The target, THO complex subunit 6 (THO6) from Arabidopsis thaliana: MYGDATNWNEDEYRESILKEREIETRTVFRTAWAPPARISNPDAFVVASSDGTLAFHSLNSLVSQSASFGYSKGQDVMVAEPERVVRAHEGPAYDVKFYGEDEDALLLSCGDDGRVRGWKWREFAESDVSLHLKENHLKPLLELINPQHKGPWGALSPMPEINAMSVDPQSGSVFTAAGDSCAYCWDVESGKIKMTFKGHSDYLHTVVSRSSASQILTGSEDGTARIWDCKTGKCVKVIGSQDKKSRLRVSSMALDGSESWLVCGQGKNLALWNLPASECVQTIPIPAHVQDVMFDEKQILTVGAEPLLRRFDLNGALLSQIHCAPCSVFSISLHPAGVVAVGGYGGIVDVISQFGSHLCTFRSSSL

The starting binder, a nanobody: DVQLVESGGGLVQAGGSLRLSCAASGFTFSSYWMYWGRQAPGKGREWVSGISYSGSSTAYASSVKGRFTISRDNAKNTLYLQMNNLKPEDTALYYCARWLSGTYPFDYWGQGTQVTVSS

The two are predicted to dock like this:
């Protein structure tokens, strides 16, 4: 970068400084492990960021980059080069999911632009054969577009954002949680809405499919979670209070493997529900706002507006607490082997072993 | 109680510009889609523009597209309308409103601020 004064390239230096600032101000909203058993992409995962990009990373490549970075001065967090990056959305990318489990799986993303986009995972992950291009000229195979709504006097709503997705493995349906207070069931092949789930009074943060009962669950800014019959589109249960004085948004939800246990992240609490009994069995206070939850068998993992990954049993006992590099954490992704990826503020991702040790910490490079 | 208070109207020559503001209170501003409407003398109400929660998605009536820009500042609970290249037919009472939710029409609007464009 530097030479004598007559050969110094100010444009390249300025561009490098601007890129560094952009990387450091990003947020990772979601990580997702790619389907297992891919020989060409073992332990691959995808990072969805506030700049609207999806980045594919390989754990093996990250470890190799980390070893080389270890002699670098002054920087606390490695900036990792992804295997592939695409610009998936105008505005933030909020969620990623895989549709299908074989070589023909689709990588789905949703974002602030009110769209779901999908790529063949094989083509996305086949990064360097074609052209060593990190650019987003890989065209999506699929695009689902949220409906705009008409109002009085010719009003047309803005495009509602899509905050979360869920894929029901039994039916193959994709469900979206939208900023228009509705959830939608999509026919992926036709790109058409099959069902609209209307009843919430505020935008949705989360959607979870409950395959065993042909249901979905939604969590909303209105302070409630709702359970919906996928065949009729009707709400069958409302969980929580709609009283404005006491309502706290339901920011995240997860079902255990039996689909009998539901955990809801609601403000600074985890609410644990036994669905067959229709009872809230436990409320676990959390010092910070809950931002994501999931089950690891019968244990609850949670992250929030603090640099901690916490683990609880069903009785509310704290089993472990691991420090995370992002100061605020938005995503937990659990690999079947027990490896956890968390992501959050600063564009930072931590990859944590099944034993709680940090395997790598990095910021994902963007376009 | 919900309140929406518009300001920034006035008299302006054709081709001129104005910036309207709408101060919101009594509700969580960042949780609502917001929009501007207008009513010209002797005419019915007309939608002008709408904006999503984050401001990343906007929509405009064809009569103002390219001339008006809607924006919001969620930290200040304020909605804006930048009006450029004003025409006499833009003369109207301008009001902001909140859209209750995607499939539920707006439920509140302000008293409005008068914009008069002279030729």
């Amino acid at each position: 970068m530097y030479g004598d004064a007559t050969n110094w390239n100010e444009d390249e230096y300025r561009e490098s400084i601007l890129k560094e600032r952009e990387i450091e101000t990003r947020t990772v909203f979601r990580t997702a492990w790619a389907p297992p058993a891919r020989i060409s992409n073992p332990d691959a995962f995808v990072v969805a960021s506030s700049d609207g990009t999806l980045a594919f990373h390989s754990l093996n490549s990250l470890v190799s980059q980390s070893a080389s970075f270890g002699y670098s001065k002054g920087q606390d967090v490695m900036v990792a080069e992804p295997e592939r990056v695409v610009r998936a959305h105008e505005g933030p990318a909020y969620d990623v999911k895989f549709y299908g489990e074989d070589e023909d799986a689709l990588l789905l993303s949703c974002g602030d632009d009110g769209r779901v986009r999908g790529w063949k995972w094989r083509e996305f992950a086949e990064s360097d054969v074609s052209l060593h291009l990190k650019e987003n000229h890989l065209k999506p195979l699929l695009e689902l577009i949220n409906p705009q709504h008409k109002g009085p006097w010719g009003a047309l709503s803005p495009m509602p954002e899509i905050n979360a997705m869920s894929v029901d493995p039994q039916s193959g349906s994709v469900f979206t949680a939208a900023g228009d207070s509705c959830a939608y069931c999509w026919d992926v092949e036709s790109g058409k809405i099959k069902m609209t789930f209307k009843g919430h009074s505020d935008y949705l943060h989360t959607v979870v499919s409950r395959s065993s009962a042909s249901q979905i669950l939604t969590g909303s800014e209105d302070g409630t979670a709702r359970i919906w019959d996928c065949k009729t589109g009707k709400c069958v249960k409302v969980i929580g209070s709609q009283d404005k004085k006491s309502r706290l948004r339901v920011s995240s939800m997860a079902l255990d493997g039996s689909e009998s246990w539901l955990v809801c992240g609601q403000g600074k609490n985890l609410a644990l529900w036994n669905l067959p009994a229709s009872e809230c069995v436990q409320t676990i206070p959390i010092p910070a706002h809950v931002q994501d939850v999931m089950f690891d068998e019968k244990q609850i993992l949670t992250v929030g507006a603090e640099p901690l990954l916490r683990r609880f049993d069903l009785n509310g006992a704290l089993l472990s607490q691991i420090h995370c590099a992002p100061c605020s954490v938005f995503s937990i992704s659990l690999h079947p082997a027990g490896v956890v990826a968390v992501g959050g503020y600063g564009g930072i991702v931590d990859v944590i072993s099944q034993f709680g040790s940090h395997l790598c910490t990095f910021r994902s490079s963007s376009l | 109680d919900v309140q929406l208070v518009e300001s920034g109207g006035g008299l302006v020559q054709a081709g001129g510009s104005l910036r309207l503001s709408c101060a919101a209170s009594g509700f969580t501003f960042s949780s609502y889609w917001m929009y501007w409407g207008r009513q010209a003398p002797g005419k019915g109400r007309e939608w002008v523009s709408g904006i999503s929660y984050s401001g990343s998605s906007t929509a405009y009536a064809s009569s103002v597209k390219g001339r008006f820009t809607i924006s919001r500042d969620n930290a200040k609970n304020t909605l804006y309308l930048q009006m450029n290249n004003l025409k006499p037919e833009d003369t109207a009472l301008y009001y902001c409103a909140r859209w209750l939710s995607g499939t539920y029409p707006f439920d509140y609007w302000g008293q409005g601020t008068q914009v008069t464009v002279s030729s």

The site consists mostly of target loops. One runs from His149 to Glu161 and includes Pro152, Trp153 and Pro158, while others carry acidic Glu90, Asp112, Asp202 and Glu221 and basic Lys198. Below, residues belong to the binder unless marked as the target's, and numbering is sequential along each chain, with no antibody scheme.

Structures and outcomes are computed, not measured, with each effect judged by comparing modelled interfaces. Each candidate is built on and compared with the reference, the best design so far. The first reference is the starting nanobody, which has no reliable placement on THO6.

What does W33A/R98K do, in CDR1 and CDR3?

Prediction: The candidate is a poorer predicted binder. It gives up a large aromatic ring and swaps one basic side chain for another, but neither design docks convincingly, so contacts cannot explain the result.

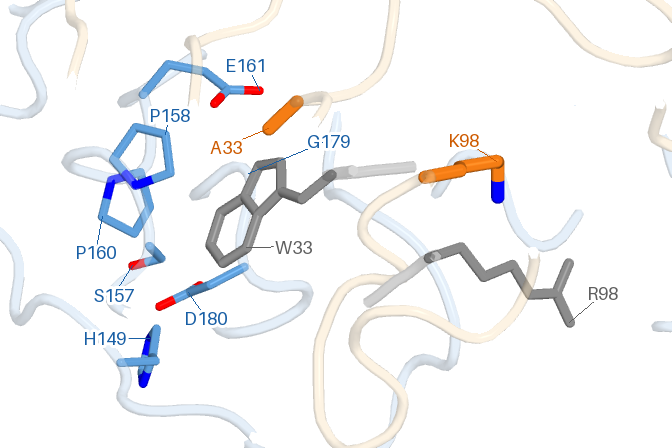
W33A/R98K near target His149, Pro158, Glu161 and Asp180, with old side chains gray, new ones orange and target residues blue. Throughout, dashed lines are the polar contacts of just the one model drawn; the text goes by what most predictions agree on, which may be fewer bonds.

How does S31R/W33A/A59Y/T103D/P105E fare, across all three CDRs?

Prediction: Predicted affinity rises, and this becomes the reference. The nanobody now takes a defined position, with Tyr59 lying against target Pro158 and hydrogen bonding to the backbone of target Met159. Ala33 and Glu105 graze target Pro158 and Pro152 respectively, while Arg31 and Asp103 find no lasting partner. An aromatic ring suits proline's nonpolar face, though no single change can take the credit.

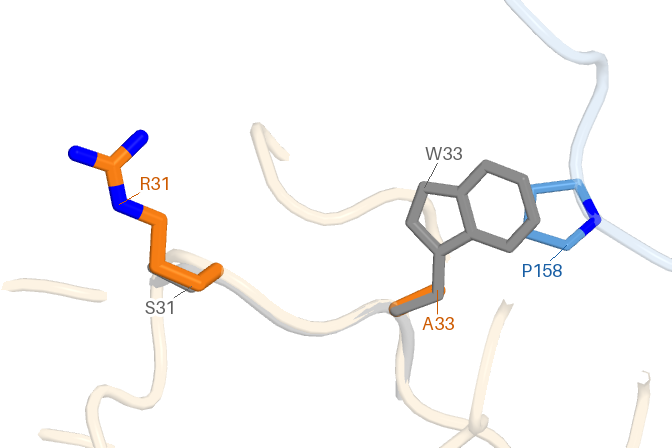
W33A/S31R with target Pro158, the old binder overlaid on the new pose.

What follows from Y35W/W99M/S101Q/E105W, in CDR1 and CDR3?

Prediction: The set is predicted to be very harmful. In the reference, Tyr35 rests on target Ala155 and hydrogen bonds to the backbone of target Leu156, while Trp99 covers target Gly151, Ser157 and Pro158. Ser101 and Glu105 make only glancing contact. The candidate has no dependable pose, plausibly because two well-fitted rings are replaced, though added bulk elsewhere could contribute.

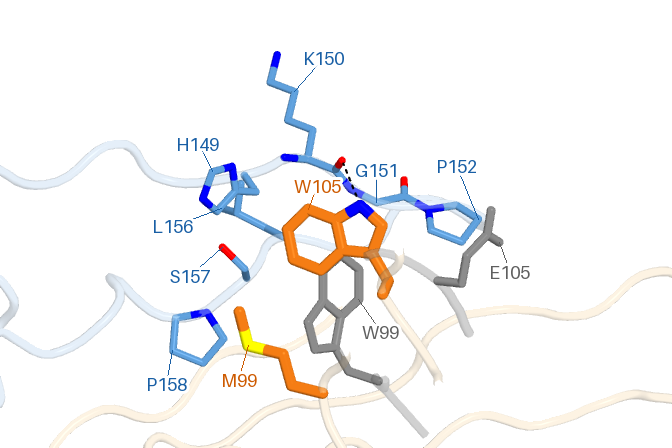
E105W/W99M with target Gly151, Pro152, Ser157 and Pro158.

What about D103R alone, in CDR3?

Prediction: Predicted affinity falls. Asp103 has no consistent partner in the reference, yet arginine leaves the nanobody without a clear placement. Direct contacts do not explain this, although the surroundings may disfavor a long, positive side chain.

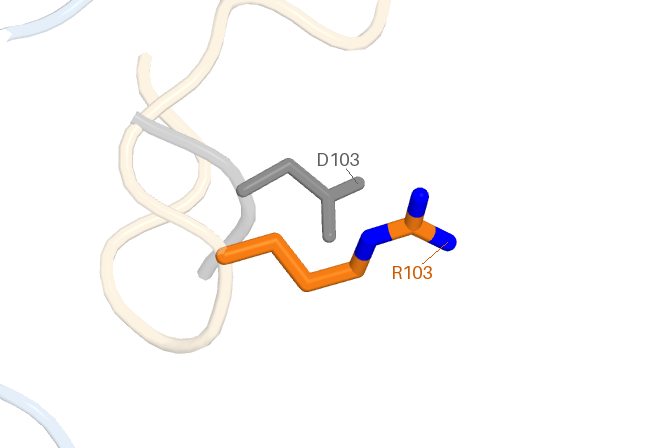
D103R, with no target residue near enough to draw.

What happens with Y59A/D103R, in CDR2 and CDR3?

Prediction: This is a far poorer predicted binder, again without a settled pose. Alanine can supply neither the ring against target Pro158 nor the hydroxyl that bonds to target Met159. The drop exceeds that of D103R alone, suggesting that Tyr59 supports the interface.

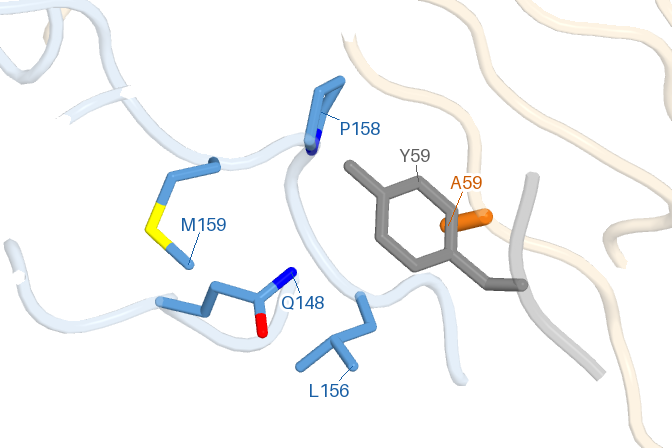
Y59A with target Gln148, Leu156, Pro158 and Met159.

How does S57R/E105P compare, in the same two loops?

Prediction: Predicted affinity falls sharply. Ser57 has no regular contact and Glu105 only brushes target Pro152, so lost contacts hardly explain why the pose becomes uncertain. Restoring proline may constrain the CDR3 backbone unfavorably, but the two changes are not separated here.

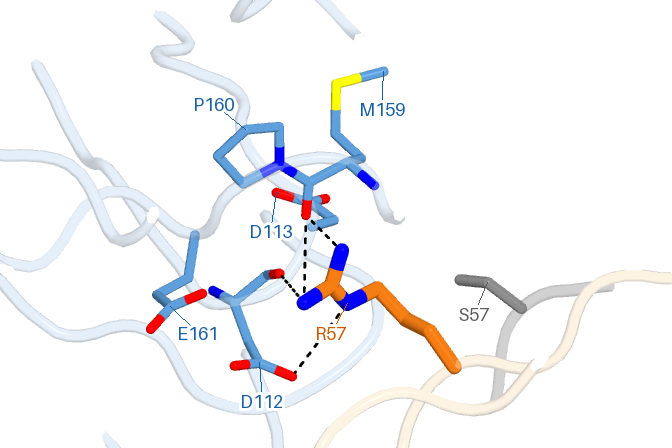
S57R with target Asp112, Asp113, Met159 and Glu161.

What comes of T28D/S54R/S57K/L100K, spread over the three CDRs?

Prediction: The candidate is a slightly better predicted binder and becomes the reference. None of the replaced residues holds the target steadily. Now Arg54 in CDR2 forms a salt bridge with target Asp112 and a hydrogen bond with target Tyr94, and Lys57 just reaches the same aspartate. Tyr53 gains a hydrogen bond to target Glu161, while Asp28 and Lys100 stay unengaged. Positive charge facing an acidic patch may account for the small gain.

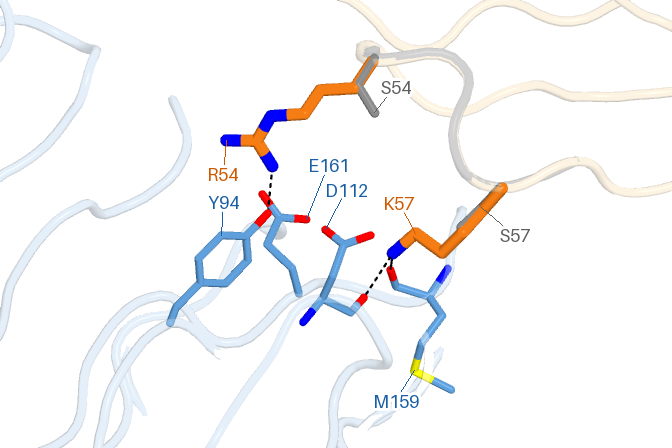
S54R/S57K with target Tyr94, Asp112 and Glu161, the old binder overlaid on the new pose.

What is the effect of R54K/K57R/S101Y, in CDR2 and CDR3?

Prediction: It is predicted to be slightly harmful. Lys54 keeps the bond to target Tyr94 but loses the salt bridge to target Asp112. Tyr101 leans on target Asp180, giving up serine's hydrogen bond to target Ser181. New salt bridges, from Arg57 to target Glu90 and from Arg31 to target Asp202, apparently do not compensate.

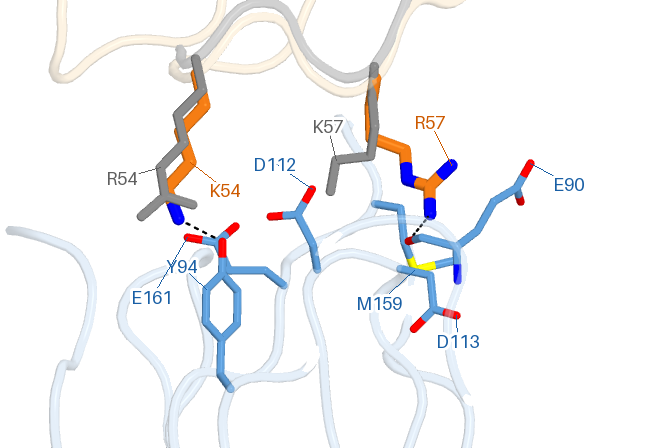
K57R/R54K with target Glu90, Tyr94, Asp112 and Asp113.

What does G102D do, in CDR3?

Prediction: Predicted affinity is about unchanged, so the reference stays. Gly102 skims target Asp180, Ser181 and Lys198, whereas Asp102 sits against target Ser201 and bonds through its backbone to target Lys198. Lys57 and Tyr59 also settle against target Met159. However, Arg54 loses its salt bridge and Tyr104 its hydrogen bond to target His149, so gains and losses may cancel.

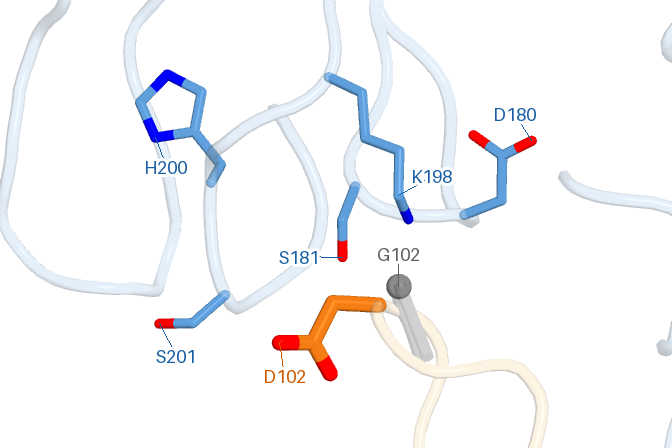
G102D with target Asp180, Ser181, Lys198 and Ser201.

How does R54K/K57R/S101Q perform?

Prediction: The changes are predicted to be harmless, but bring no gain and are not kept. The salt bridge to target Asp112 passes from position 54 to Arg57, which also bonds to that aspartate's backbone. Gln101 replaces the hydrogen bond to target Ser181 with faint contact. Either CDR2 position seems able to serve the acidic patch.

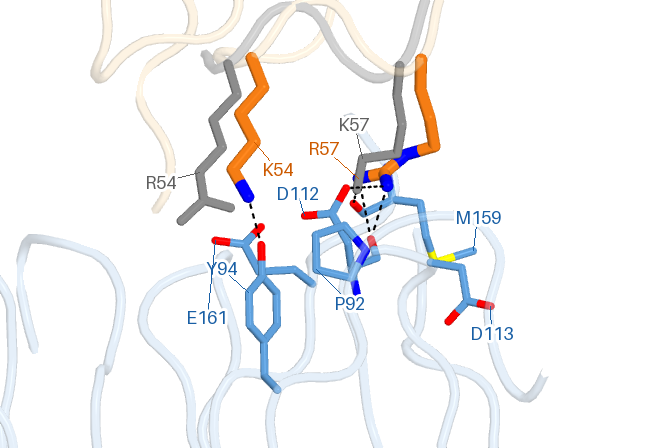
K57R/R54K with target Tyr94, Asp112 and Asp113.

What about S30D/S62D, in CDR1 and the framework?

Prediction: The candidate is a comparable predicted binder, and the reference stands. Neither position engages the target consistently, before or after. Shifts elsewhere seem to balance: for example, Tyr104 gains a hydrogen bond to target Lys198, while Arg54 loses its salt bridge and Trp109 its packing against target Trp153.

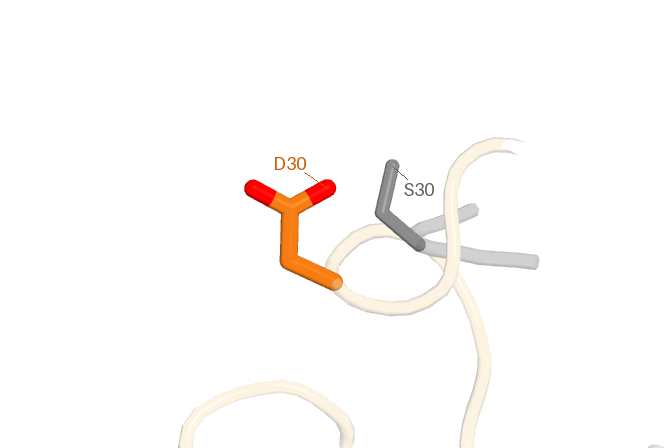
S30D, with no target residue within drawing range.

What results from R31Y/K57R/S101K, one change in each CDR?

Prediction: Predicted affinity hardly moves, and nothing is carried forward. Arg31 pairs with target Glu221 but lies near the like-charged target Arg249, so Tyr31, which merely grazes target Tyr203, may remove both attraction and repulsion. Arg57 bonds to the backbone of target Asp112, and Lys101 trades the bond to target Ser181 for a light touch on target Asp202. Tyr53 switches from target Glu161 to target Asp112, while Arg54 loses its polar contacts.

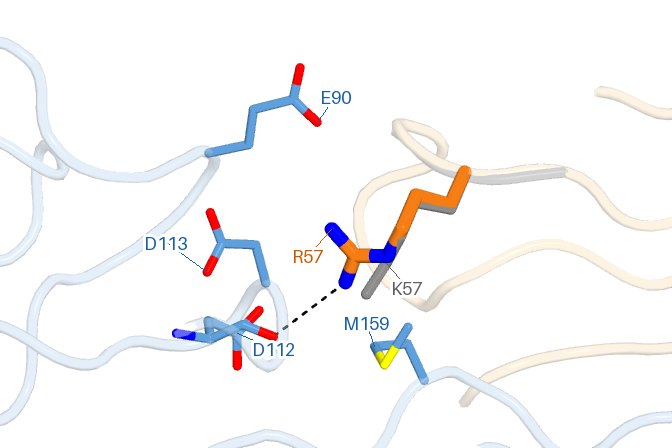
K57R with target Glu90, Asp112 and Asp113, the old binder overlaid on the new pose.

How does S52K/K57R/S101K fare, in CDR2 and CDR3?

Prediction: The set is predicted to be helpful and gives the new reference. Where Ser52 has no stable contact, Lys52 lies along target Pro158, bonds to the backbone of target Met159 and forms a salt bridge with target Glu161. Arg57 bridges to target Glu90 and Asp112, and Lys101 to target Asp202. Framework Tyr95 also meets target Trp153. Long basic side chains appear to suit these acidic loops. Lys52 is a likely contributor, though the previous candidate also differs at position 31 and so does not isolate it.

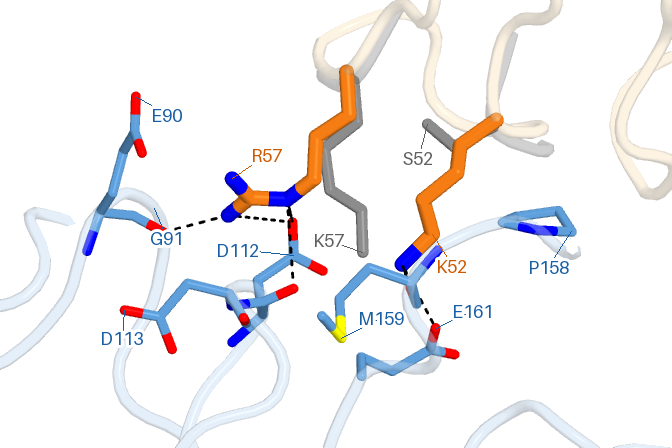
K57R/S52K with target Glu90, Asp112, Pro158, Met159 and Glu161.

What happens with Y104G, in CDR3?

Prediction: The result is a poorer predicted binder. Tyr104 presses against target His149, whereas glycine only skirts target His149, Lys150 and Gly151. Trp47 also loses its packing against target Trp153, and Arg54 its bonds to target Tyr94 and Asp112. The ring may therefore help seat the whole nanobody.

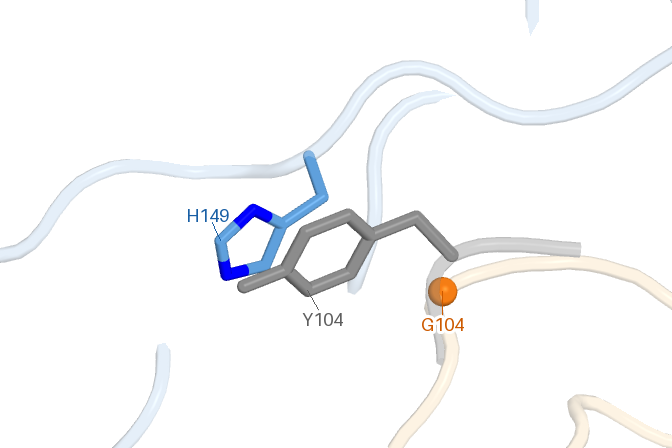
Y104G with target His149, the old binder overlaid on the new pose.

What is the effect of R54S/K100S, in CDR2 and CDR3?

Prediction: The pair is predicted to be harmless, leaving the reference in place. Ser54 gives up arginine's bonds to target Tyr94 and Asp112, and position 100 has no firm contact either way. Arg54 thus looks dispensable here, perhaps because Arg57 also pairs with target Asp112. A salt bridge in a model need not be essential.

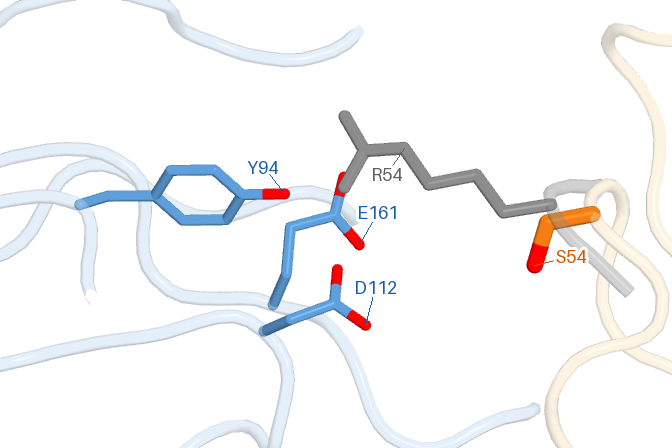
R54S with target Tyr94, Asp112 and Glu161.

What does G102D do in the current reference?

Prediction: Predicted affinity rises, and the change is kept. Asp102 again nestles against target Ser201, and the backbone hydrogen bond to target Ser181 passes from Gly102 to Lys101. The same change is neutral before S52K/K57R/S101K, so its value depends on context. One reading is that the loop now accommodates aspartate without sacrificing contacts elsewhere.

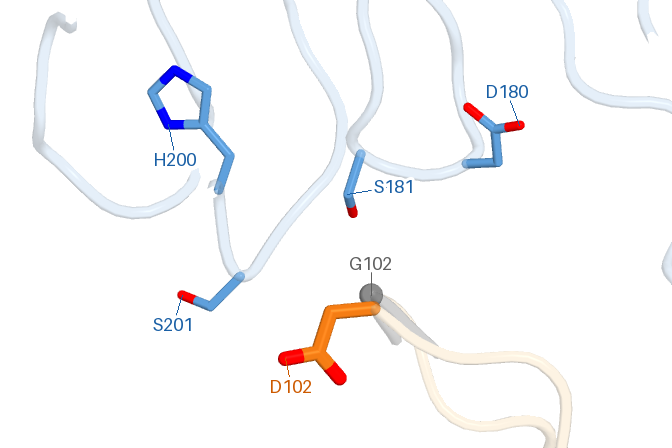
G102D with target Asp180, Ser181, His200 and Ser201.

This last candidate is the best overall, carrying T28D/S31R/W33A/S52K/S54R/S57R/A59Y/L100K/S101K/G102D/T103D/P105E. It is a far better predicted binder than the start, with moderate confidence in its modelled interface.

Its sequence: DVQLVESGGGLVQAGGSLRLSCAASGFDFSRYAMYWGRQAPGKGREWVSGIKYRGSRTYYASSVKGRFTISRDNAKNTLYLQMNNLKPEDTALYYCARWKKDDYEFDYWGQGTQVTVSS

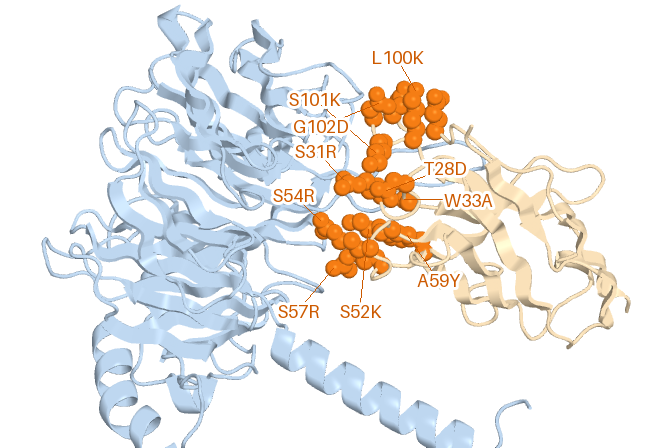
The whole final complex, with the target pale blue, the binder pale orange and side chains that differ from the start as orange spheres.

What does THO6 want from a binder? The predictions favor aromatic side chains around its proline-rich loop. Tyr35, Tyr59 and Trp99 surround target Pro158, with the tyrosines also bonding to the loop's backbone, and Tyr104 holds target His149. Phe106 and framework Trp47, Tyr95 and Trp109 gather around target Trp153, although no candidate tests those positions.

Around this core, the predictions favor complementary charge: Lys52 for target Glu161, Arg57 for target Glu90 and Asp112, Lys101 for target Asp202, and Asp103 for target Lys198, a salt bridge seen in the final model. Aspartate at 102 is favored in this setting, while the arginines at 31 and 54 appear replaceable.

The predictions argue against stripping the ring from 59 or 104 and against arginine at 103. Less certainly, because the changes come in groups, they also disfavor replacing Tyr35 and Trp99 or putting proline or tryptophan at 105.